# Design review: a minibinder against TusB

The target is the sulfurtransferase complex subunit TusB from Halomonadaceae, and the binder is a small single-chain protein.

Target sequence: MLHILNKPPHSDAAVQMLNALSNGDSVVLIEDGVQAALYPEWQGWATSAASIFMLAEDAISRGIHSIAITHGLPLIEMDGFVALTEQHEQIISWY

Starting binder sequence: GAEEVIELIKKEGFRVHRIYFFFEKPGDYKLLILLFNPENREARVIRVSSKEEGERVIDEIAKIQPDEVVRYSIEEKGKTIRIKLN

A model of the two together, with the target as the first chain:
């Protein structure tokens, strides 16, 4: 399953998403969800169940792109985002 | 394309969450339209790769979700359109 999250890591939406993750899932953090780069201790970063990515466009527009690189956090470009939507049968939005 | 987005909104109850407008150079027009179904949180991500289709989609979205469309004009390297959804 592909999960799309647009809320910060301490939000109810982020907590609900983490509880729903299964092995082989992917996560794309968009909009305010890219604030997770400011919290390297966020439980989502420690998960082995899913691959978690931040959308680079939103990281850039919110001024956190360099922080994500400094912390070695995964970024994904628009074409990569489209590829993820093609790799999963179901897409769920958390907001 | 645009016809798929319009069908999802009009016939299947999807709403537009976000439109990403991206291009690497003048004339490279791409929209990525993120839709969700509020009844079950199912999402769709649709690419629109022509300026004519993109403008048509945005105009149709503005008719259906009029309170959630805020348009911006950015010169020279294309147009960036932001839709306020939340």
């Amino acid at each position: 399953m592909l999960h799309i999250l647009n809320k910060p890591p301490h939000s109810d939406a982020a907590v609900q998403m983490l509880n729903a993750l299964s092995n082989g899932d992917s996560v794309v953090l968009i909009e305010d969800g890219v604030q997770a780069a400011l919290y390297p201790e966020w439980q989502g970063w420690a998960t082995s169940a899913a691959s978690i990515f931040m959308l680079a466009e939103d990281a850039i527009s919110r001024g956190i792109h360099s922080i994500a690189i400094t912390h070695g956090l995964p970024l994904i470009e628009m074409d990569g985002f489209v590829a993820l939507t093609e790799q999963h049968e179901q897409i769920i939005s958390w907001y | 394309g645009a016809e798929e987005v319009i069908e999802l909104i009009k016939k299947e109850g999807f709403r537009v969450h976000r439109i990403y407008f991206f291009f690497e150079k003048p004339g490279d027009y791409k929209l990525l339209i993120l839709l969700f179904n509020p009844e079950n949180r199912e999402a769709r991500v649709i690419r629109v790769s022509s300026k004519e289709e993109g403008e048509r989609v945005i105009d149709e979205i503005a008719k259906i979700q009029p309170d959630e469309v805020v348009r911006y004009s950015i010169e020279e390297k294309g147009k960036t359109i932001r839709i306020k959804l939340n």

Both the structures and the binding outcomes below were computed, with each outcome judged from the interface of a predicted structure, and nothing was measured.

## Round 1: tyrosine 20 to valine with alanine 43 to leucine

The mutant carried tyrosine 20 to valine and alanine 43 to leucine; predicted target binding was greatly diminished, and the starting design stayed as the baseline. Tyr20, on the binder's first strand, had packed against the target's Leu55, Glu57, Asp58 and Met78 and hydrogen-bonded to Asp58. Ala43, in a binder loop, had packed on the target's Ile91 and paired with it backbone to backbone. The double mutant gave no reliable pose, so there were no new contacts to compare. Valine has neither an aromatic ring nor a hydroxyl, which may have cost the contacts at position 20, but the two substitutions were never separated.

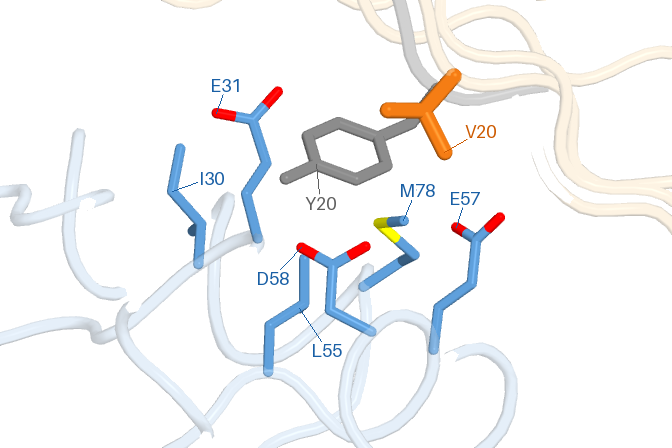
Tyrosine 20 to valine laid onto the earlier design's pose, with the old side chain in gray, the new one in orange and the target's residues, including Leu55, Glu57, Asp58 and Met78, in blue. The close-ups each come from a single predicted structure, whose polar contacts are dashed; some don't hold up in repeat predictions, and the text doesn't count them.

## Round 2: arginine 18 to aspartate with leucine 32 to threonine

As long as arginine 18 to aspartate and leucine 32 to threonine were included together, the binder was predicted to underperform the baseline by a wide margin, so neither was kept. Arg18, on the first strand, had formed salt bridges with the target's Glu31 and Asp58, although it also sat near the like-charged Arg62. Leu32, on the second strand, had packed on the target's Phe81 and Val82. No dependable pose came back for the variant. Aspartate would probably have set a negative charge against two acidic target residues, but the loss of the greasy leucine came in the same round, and the blame cannot be divided.

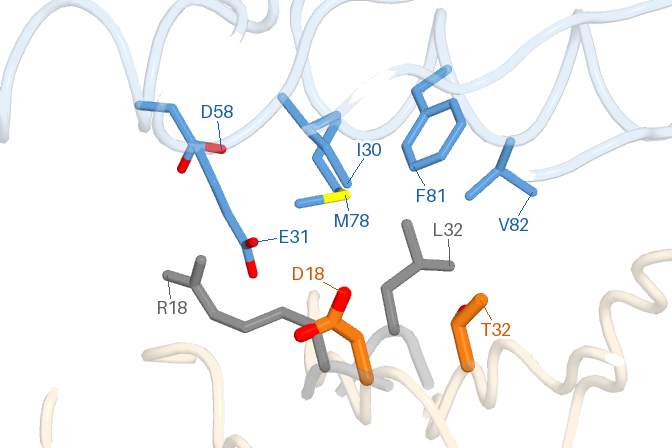
Arginine 18 to aspartate and leucine 32 to threonine, with the target's Glu31, Asp58, Phe81 and Val82 among the residues drawn.

## Round 3: leucine 35 to proline

The design evaluated here carried leucine 35 to proline. It was predicted to bind more strongly than the baseline, and it became the new baseline. Leu35, near the end of the second strand, had made no lasting contact with the target, and Pro35 came only marginally close to the target's Ser93 and Tyr95. The larger changes were elsewhere, as the whole pose shifted. The binder's Lys30 gained a hydrogen bond to the target's Thr85 and a salt bridge with Glu86. Tyr20 moved onto Phe81 and left Leu55 and Glu57, while Arg18 moved away from Arg62. The new pairing of opposite charges at Lys30 may have helped; the contacts of residue 35 itself do not explain the gain.

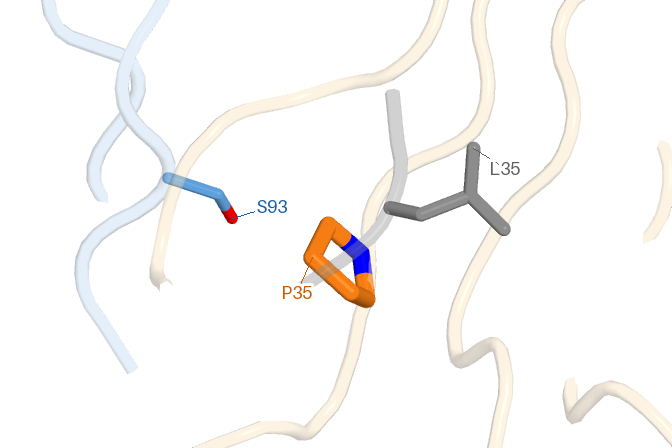
Leucine 35 to proline, the old binder laid onto the new pose, beside the target's Ser93.

## Round 4: leucine 34 to asparagine with arginine 47 to glutamine

For the binder carrying leucine 34 to asparagine and arginine 47 to glutamine, the predicted association with the target was strongly disfavored relative to the baseline, which stayed unchanged. Leu34, on the second strand, had packed on the target's Ile4; Asn34 only grazed Ile4 and Ser93. Arg47, on the third strand, had formed a salt bridge with the target's Glu86, and Gln47 held no lasting contact. Lys30 now packed on Glu86, but Arg18 lost its salt bridge with Asp58. A polar side chain against Ile4 and a missing positive charge near Glu86 are both plausible causes, and this round could not tell them apart.

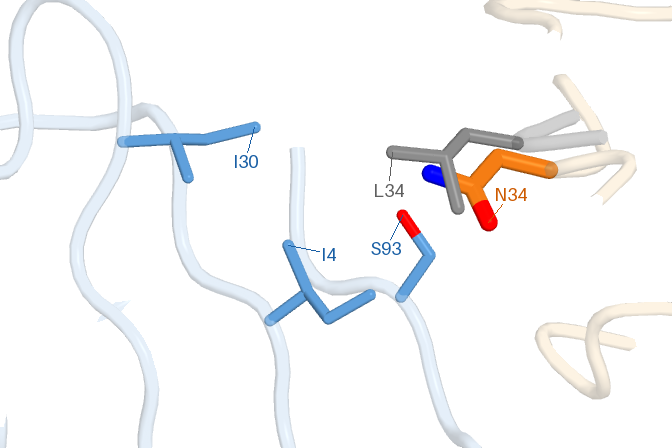
Leucine 34 to asparagine, with the target's Ile4, Ile30 and Ser93.

## Round 5: glutamate 24 to tyrosine

The mutant had glutamate 24 changed to tyrosine; predicted target binding was preserved, at about the baseline's level, and the substitution was not carried forward. Glu24, on the first strand, had packed on the target's Val82 while sitting close to the like-charged Glu86. Tyr24 kept the Val82 contact and removed the clash of charges. Elsewhere, Arg18 lost its salt bridge with the target's Asp58. That loss may have offset any benefit at position 24, though the contacts alone cannot settle it.

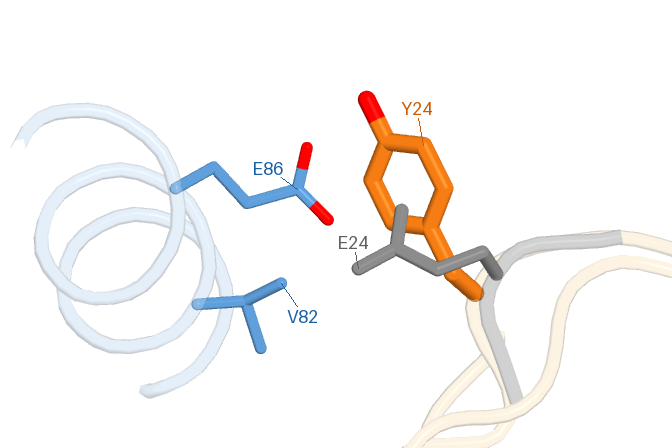
Glutamate 24 to tyrosine, with the target's Val82 and Glu86.

## Round 6: leucine 34 to tyrosine

As long as leucine 34 to tyrosine was included, the binder was predicted to underperform the baseline badly, and the leucine was retained. On paper the new residue did more. Leu34 had packed on the target's Ile4 alone, whereas Tyr34 packed on Ile4, Asn6, Ile30 and Ser93 and hydrogen-bonded to the backbone of Trp94. The backbone of Arg41 also gained a hydrogen bond to Ser93, while Arg18 lost its salt bridge with Asp58. The contacts therefore do not explain the result. One guess is that tyrosine was too large for a place that leucine filled comfortably.

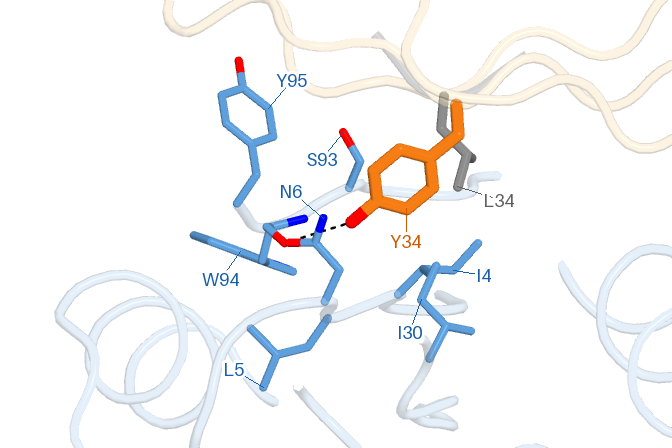
Leucine 34 to tyrosine, with the target's Ile4, Asn6, Ile30, Ser93 and Trp94 among the residues drawn.

## Round 7: glutamate 24 to lysine

This round evaluated glutamate 24 to lysine. The binder was predicted to bind about as strongly as the baseline, and the substitution was not adopted. Glu24 had packed on the target's Val82 with its charge close to that of Glu86. Lys24 turned that repulsion into a salt bridge and packed on Glu86, but no longer packed on Val82. Gaining an attraction while giving up a hydrophobic contact may have come out roughly even.

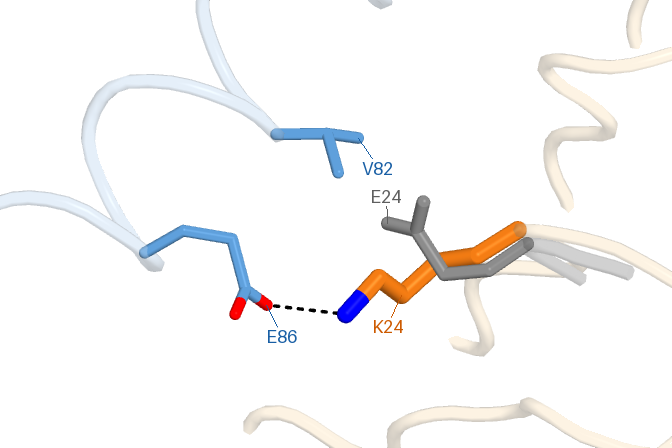
Glutamate 24 to lysine, with the target's Val82 and Glu86.

## Round 8: proline 35 to tyrosine

For the binder carrying proline 35 to tyrosine, the predicted association with the target was heavily disfavored relative to the baseline, and Pro35 remained. The proline had been only marginally in touch with the target's Ser93 and Tyr95, and the tyrosine had no lasting contact at all. Other positions changed too: Lys30 lost its hydrogen bond to the target's Thr85 and Leu32 stopped packing on Ile91, while Val45 began to pack on Thr85. A bulky aromatic that found nothing to pack against may have disturbed its neighbors on the second strand.

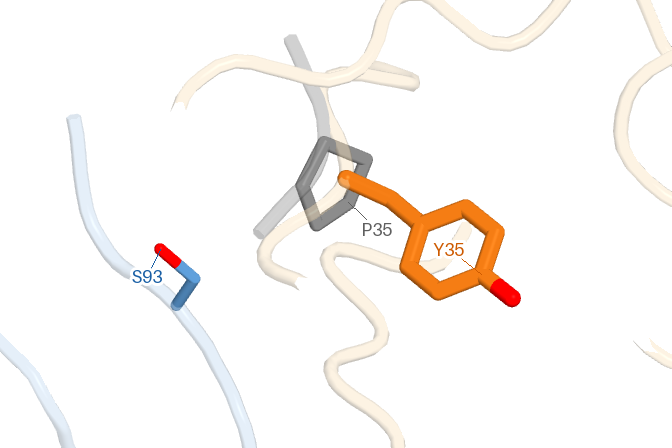
Proline 35 to tyrosine, beside the target's Ser93.

## Round 9: arginine 15 to lysine with glutamate 24 to isoleucine

The mutant combined arginine 15 to lysine and glutamate 24 to isoleucine; predicted target binding was enhanced, and both substitutions entered the new baseline. Residue 15, in a binder loop, had no lasting target contact before or after. Glu24 had packed on the target's Val82 near the like-charged Glu86, and Ile24 kept the packing without the charge. The side chain of Lys30 also gained a hydrogen bond to the backbone of Thr85. Isoleucine is a natural partner for valine, but Tyr24 had also kept that contact and shed the charge without a predicted gain. The improvement therefore belongs to the pair, not to Ile24 alone.

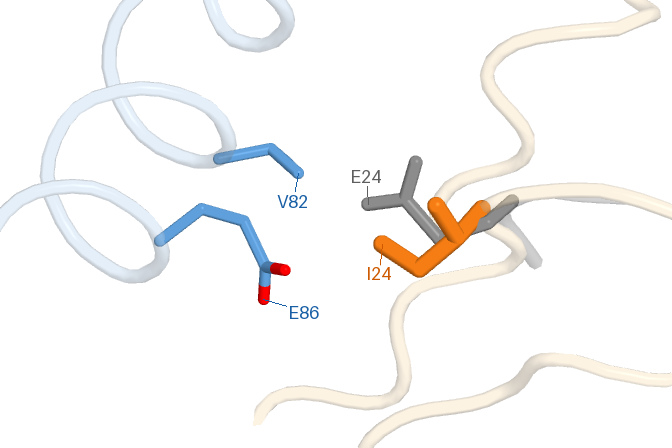
Glutamate 24 to isoleucine, with the target's Val82 and Glu86.

## Round 10: aspartate 59 to glutamate

As long as aspartate 59 to glutamate was included, the binder was predicted to track the baseline closely, and it was not carried forward. Residue 59, on the binder's second helix, had no lasting contact with the target in either form. Farther off, Arg82 lost a salt bridge with the target's Asp58, while Glu68 moved away from the like-charged Glu31. Keeping the same charge at a site off the interface would be expected to matter little.

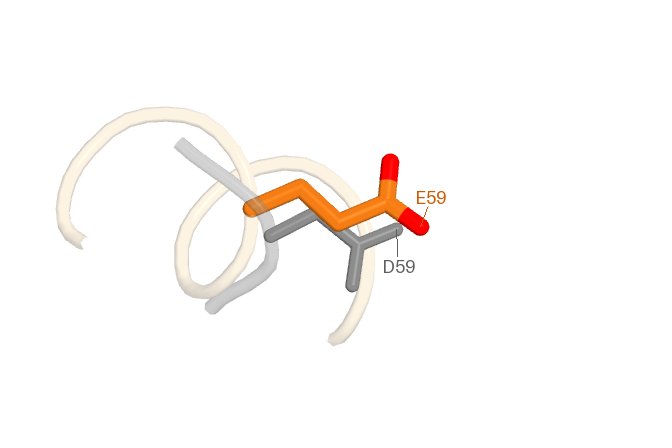
Aspartate 59 to glutamate, with no target residue close enough to be drawn.

## Round 11: arginine 82 to glutamine

The design evaluated here carried arginine 82 to glutamine. It was predicted to bind about as strongly as the baseline, which was left as it was. Arg82, in a loop near the binder's C-terminal end, had formed a salt bridge with the target's Asp58. Gln82, which carries no charge, made only a marginal contact with Glu57. Losing the charge pair at no clear predicted cost suggests that this salt bridge contributed little.

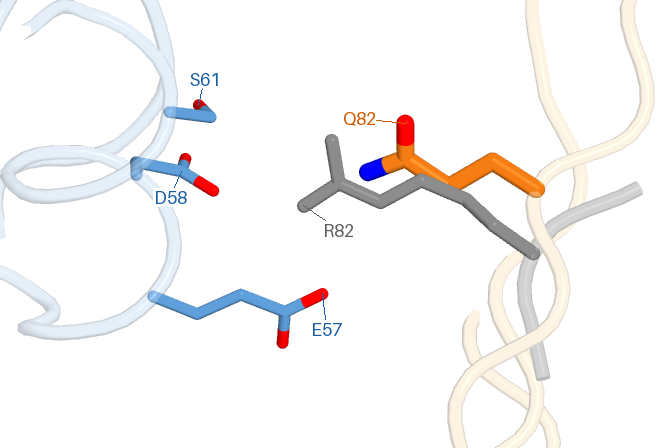
Arginine 82 to glutamine, with the target's Glu57, Asp58 and Ser61.

## Round 12: leucine 32 to alanine

For the binder carrying leucine 32 to alanine, the predicted association with the target was disfavored relative to the baseline, so the leucine stayed. Leu32, on the second strand, had packed on the target's Ile91, and Ala32 made no lasting contact. His17 also lost its hydrogen bond to the target's Asn6. The likeliest reason is size: alanine is still nonpolar but much smaller, and it left Ile91 without its partner.

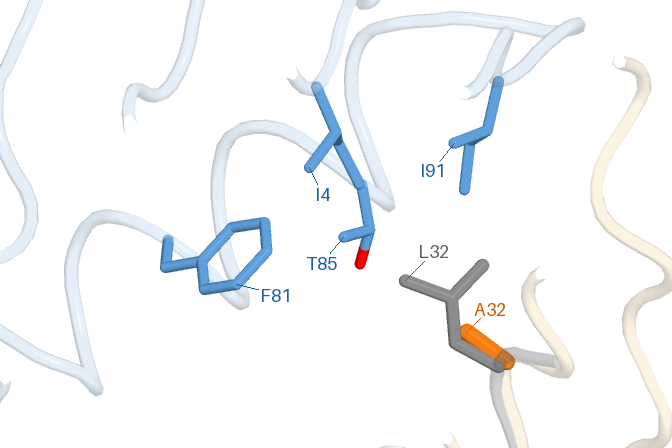
Leucine 32 to alanine, with the target's Ile4, Phe81, Thr85 and Ile91.

## Round 13: lysine 30 to arginine with arginine 41 to glutamate

The mutant carried lysine 30 to arginine and arginine 41 to glutamate; predicted target binding was greatly diminished, and neither substitution was kept. Lys30, on the second strand, had hydrogen-bonded to the target's Thr85, through both its side chain and its backbone, and formed a salt bridge with Glu86. Arg30 was left with a marginal contact to Glu86. Arg41, in a loop, had hydrogen-bonded to Gln16 and to the backbone of Ser93 and packed on Ile92 and Trp94. Glu41 kept only the backbone pairing with Ser93. Arg47 lost its salt bridge with Glu86 as well, and new packing by Leu32, Pro35 and Asn40 did not make up the difference. Glutamate is shorter than arginine and opposite in charge, which may explain the lost contacts at 41, but the share of each substitution is unknown.

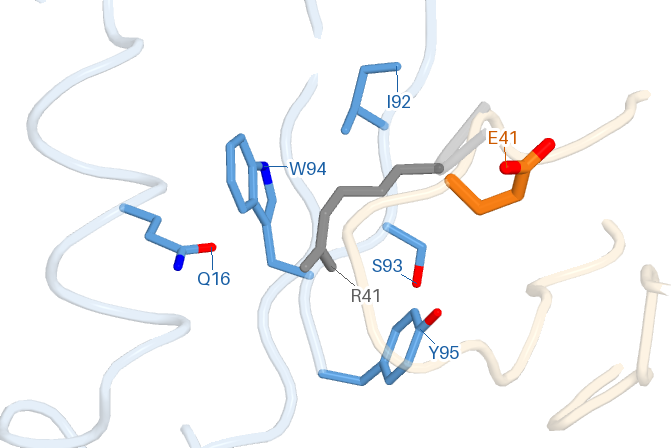
Arginine 41 to glutamate, with the target's Gln16, Ile92, Ser93, Trp94 and Tyr95.

## Round 14: arginine 18 to tyrosine

As long as arginine 18 to tyrosine was included, the binder was predicted to stay level with the baseline, and it was not adopted. Arg18 had packed on the target's Glu31 and formed a salt bridge with it. Tyr18 still packed there and hydrogen-bonded to Glu31 and Asn6, but the neighboring His17 lost its own hydrogen bonds to those same two residues. Tyrosine's polar hydroxyl may have taken over a role that His17 already filled.

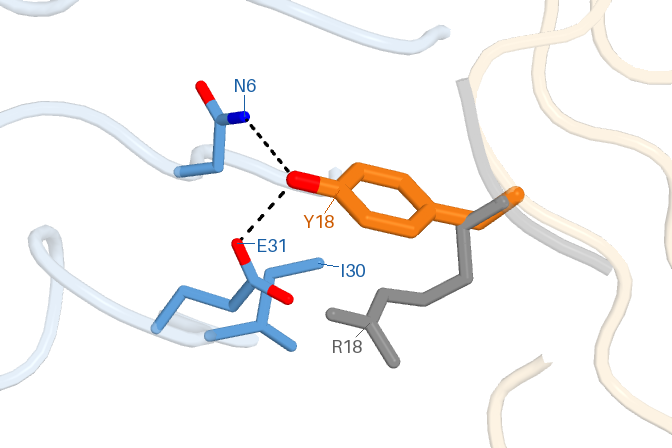
Arginine 18 to tyrosine, with the target's Asn6, Ile30 and Glu31.

## Round 15: valine 45 to isoleucine

This round evaluated valine 45 to isoleucine. The binder was predicted to bind about as strongly as the baseline, and the valine stayed. Residue 45, on the third strand, made only a marginal contact with the target's Ile91 in both forms. Phe22 gained packing on Met78, while Tyr72 lost its contact with Met78 and Ile74 its contact with Val82. The slightly larger isoleucine apparently found nothing more to reach.

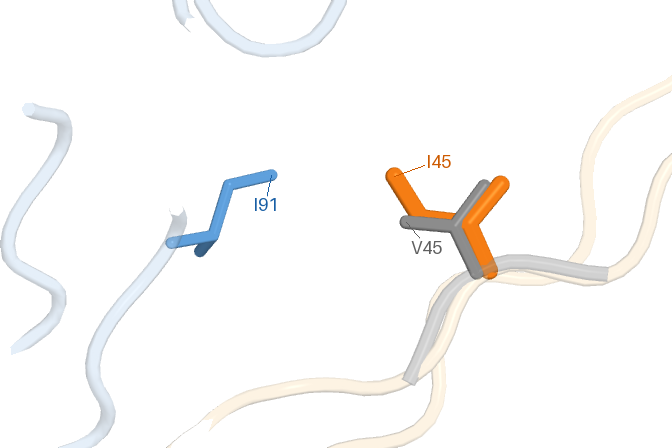
Valine 45 to isoleucine, beside the target's Ile91.

## Round 16: leucine 32 to lysine with phenylalanine 36 to glutamate

For the binder carrying leucine 32 to lysine and phenylalanine 36 to glutamate, the predicted association with the target was strongly disfavored relative to the baseline, which did not change. Leu32 had packed on the target's Ile91, and Phe36, in the loop after the second strand, on Tyr95, the target's last residue. The variant returned no trustworthy pose. A charged lysine facing Ile91 is a likely problem, but the glutamate arrived with it and cannot be judged alone.

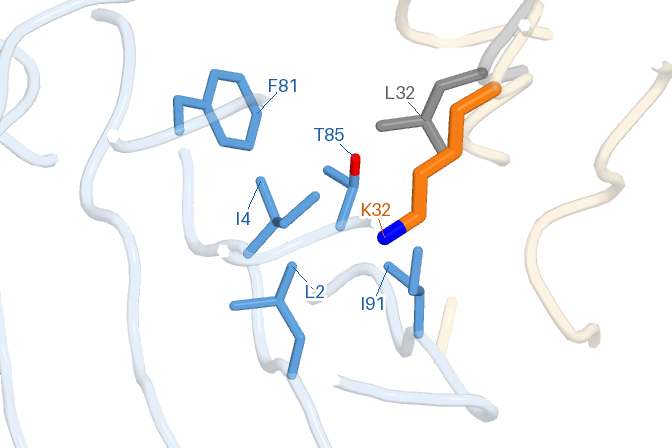
Leucine 32 to lysine laid onto the earlier design's pose, with the target's Ile4, Phe81, Thr85 and Ile91 among the residues drawn.

## Round 17: phenylalanine 36 to lysine

The mutant had phenylalanine 36 changed to lysine; predicted target binding was enhanced, and the substitution joined the baseline. Lys36 still packed on the target's Tyr95, as Phe36 had. Around it, His17 also came to pack on Tyr95, Ile24 packed on Glu86, and the backbone of Pro35 gained a hydrogen bond to Ser93. In exchange, the backbone of Asn37 lost a hydrogen bond to Tyr95, and the side chain of Arg41 lost one to the backbone of Ser93. Lysine's long chain can lie against an aromatic ring while its charge stays in water, which may be why it suited this spot.

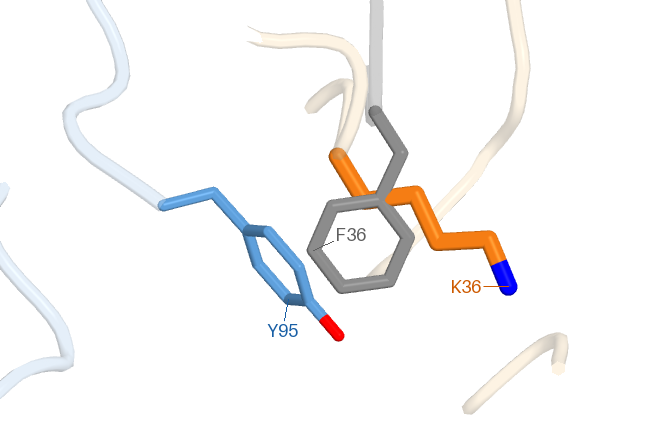
Phenylalanine 36 to lysine, beside the target's Tyr95.

## Round 18: tyrosine 20 to aspartate

As long as tyrosine 20 to aspartate was included, the binder was predicted to underperform the baseline, and Tyr20 was retained. By this stage Tyr20 packed on the target's Ile30 and Phe81; Asp20 kept only a marginal contact with Phe81. Arg18 partly filled in, packing on Ile30 and forming a salt bridge with Asp58. A small, charged side chain is a poor replacement for an aromatic one against Ile30 and Phe81, which probably accounts for the loss.

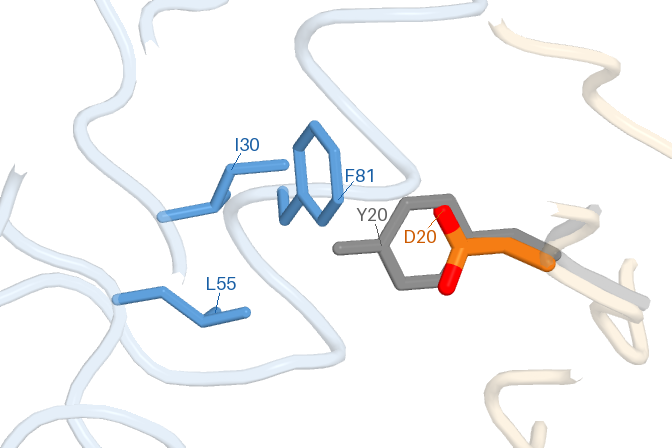
Tyrosine 20 to aspartate, with the target's Ile30, Leu55 and Phe81.

## The final design

The best design was the baseline from round 17, carrying arginine 15 to lysine, glutamate 24 to isoleucine, leucine 35 to proline and phenylalanine 36 to lysine. It was predicted to bind far better than the starting design.

Final binder sequence: GAEEVIELIKKEGFKVHRIYFFFIKPGDYKLLILPKNPENREARVIRVSSKEEGERVIDEIAKIQPDEVVRYSIEEKGKTIRIKLN

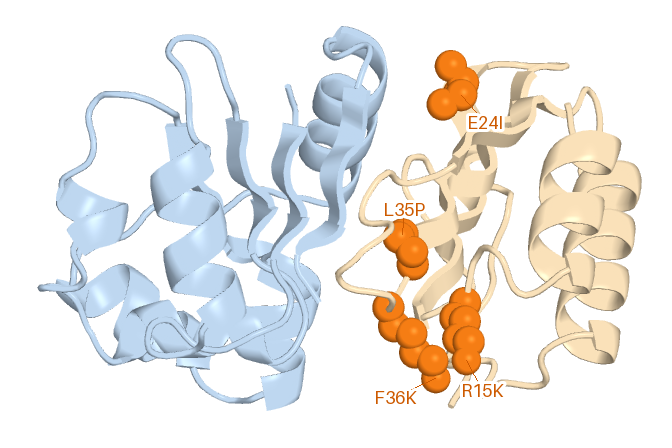
The whole final complex, with the target in pale blue, the binder in pale orange and the side chains that differ from the start as orange spheres.

## What this target wants from a binder

The predictions favor a hydrophobic center on the binder's first two strands. Position 20 needs an aromatic side chain against the target's Ile30 and Phe81: aspartate cost predicted binding there, and valine failed in company with another change. Position 32 needs a leucine-sized hydrophobic residue for Ile91. Alanine was worse by itself, and threonine and lysine each failed as part of a pair. Position 34 favors leucine against Ile4 and Ser93; tyrosine was much worse despite its extra contacts, and asparagine failed alongside the change at 47.

Around that center, the target's acidic residues favor positive charge. In the final model, Lys30 and Arg47 both formed salt bridges with Glu86, and Arg41 reached Gln16, Ile92 and Trp94. Their replacements were tested only in pairs, so keeping all three is the cautious choice. Not every charge pair mattered: Arg82 could become glutamine, and Arg18 tyrosine, at no clear predicted cost. Aspartate at 18 remains a risk beside Glu31, though it was tried only together with threonine 32.

At the edge near the target's C-terminus, proline at 35 was favored over both leucine and tyrosine, and lysine at 36 over phenylalanine. Position 24 tolerated glutamate, tyrosine and lysine about equally; isoleucine was part of a gain shared with lysine 15. Changes at 45 and 59 made little difference.

The predictions advise against putting polar or acidic groups on the hydrophobic center, and against counting contacts as proof of a better fit.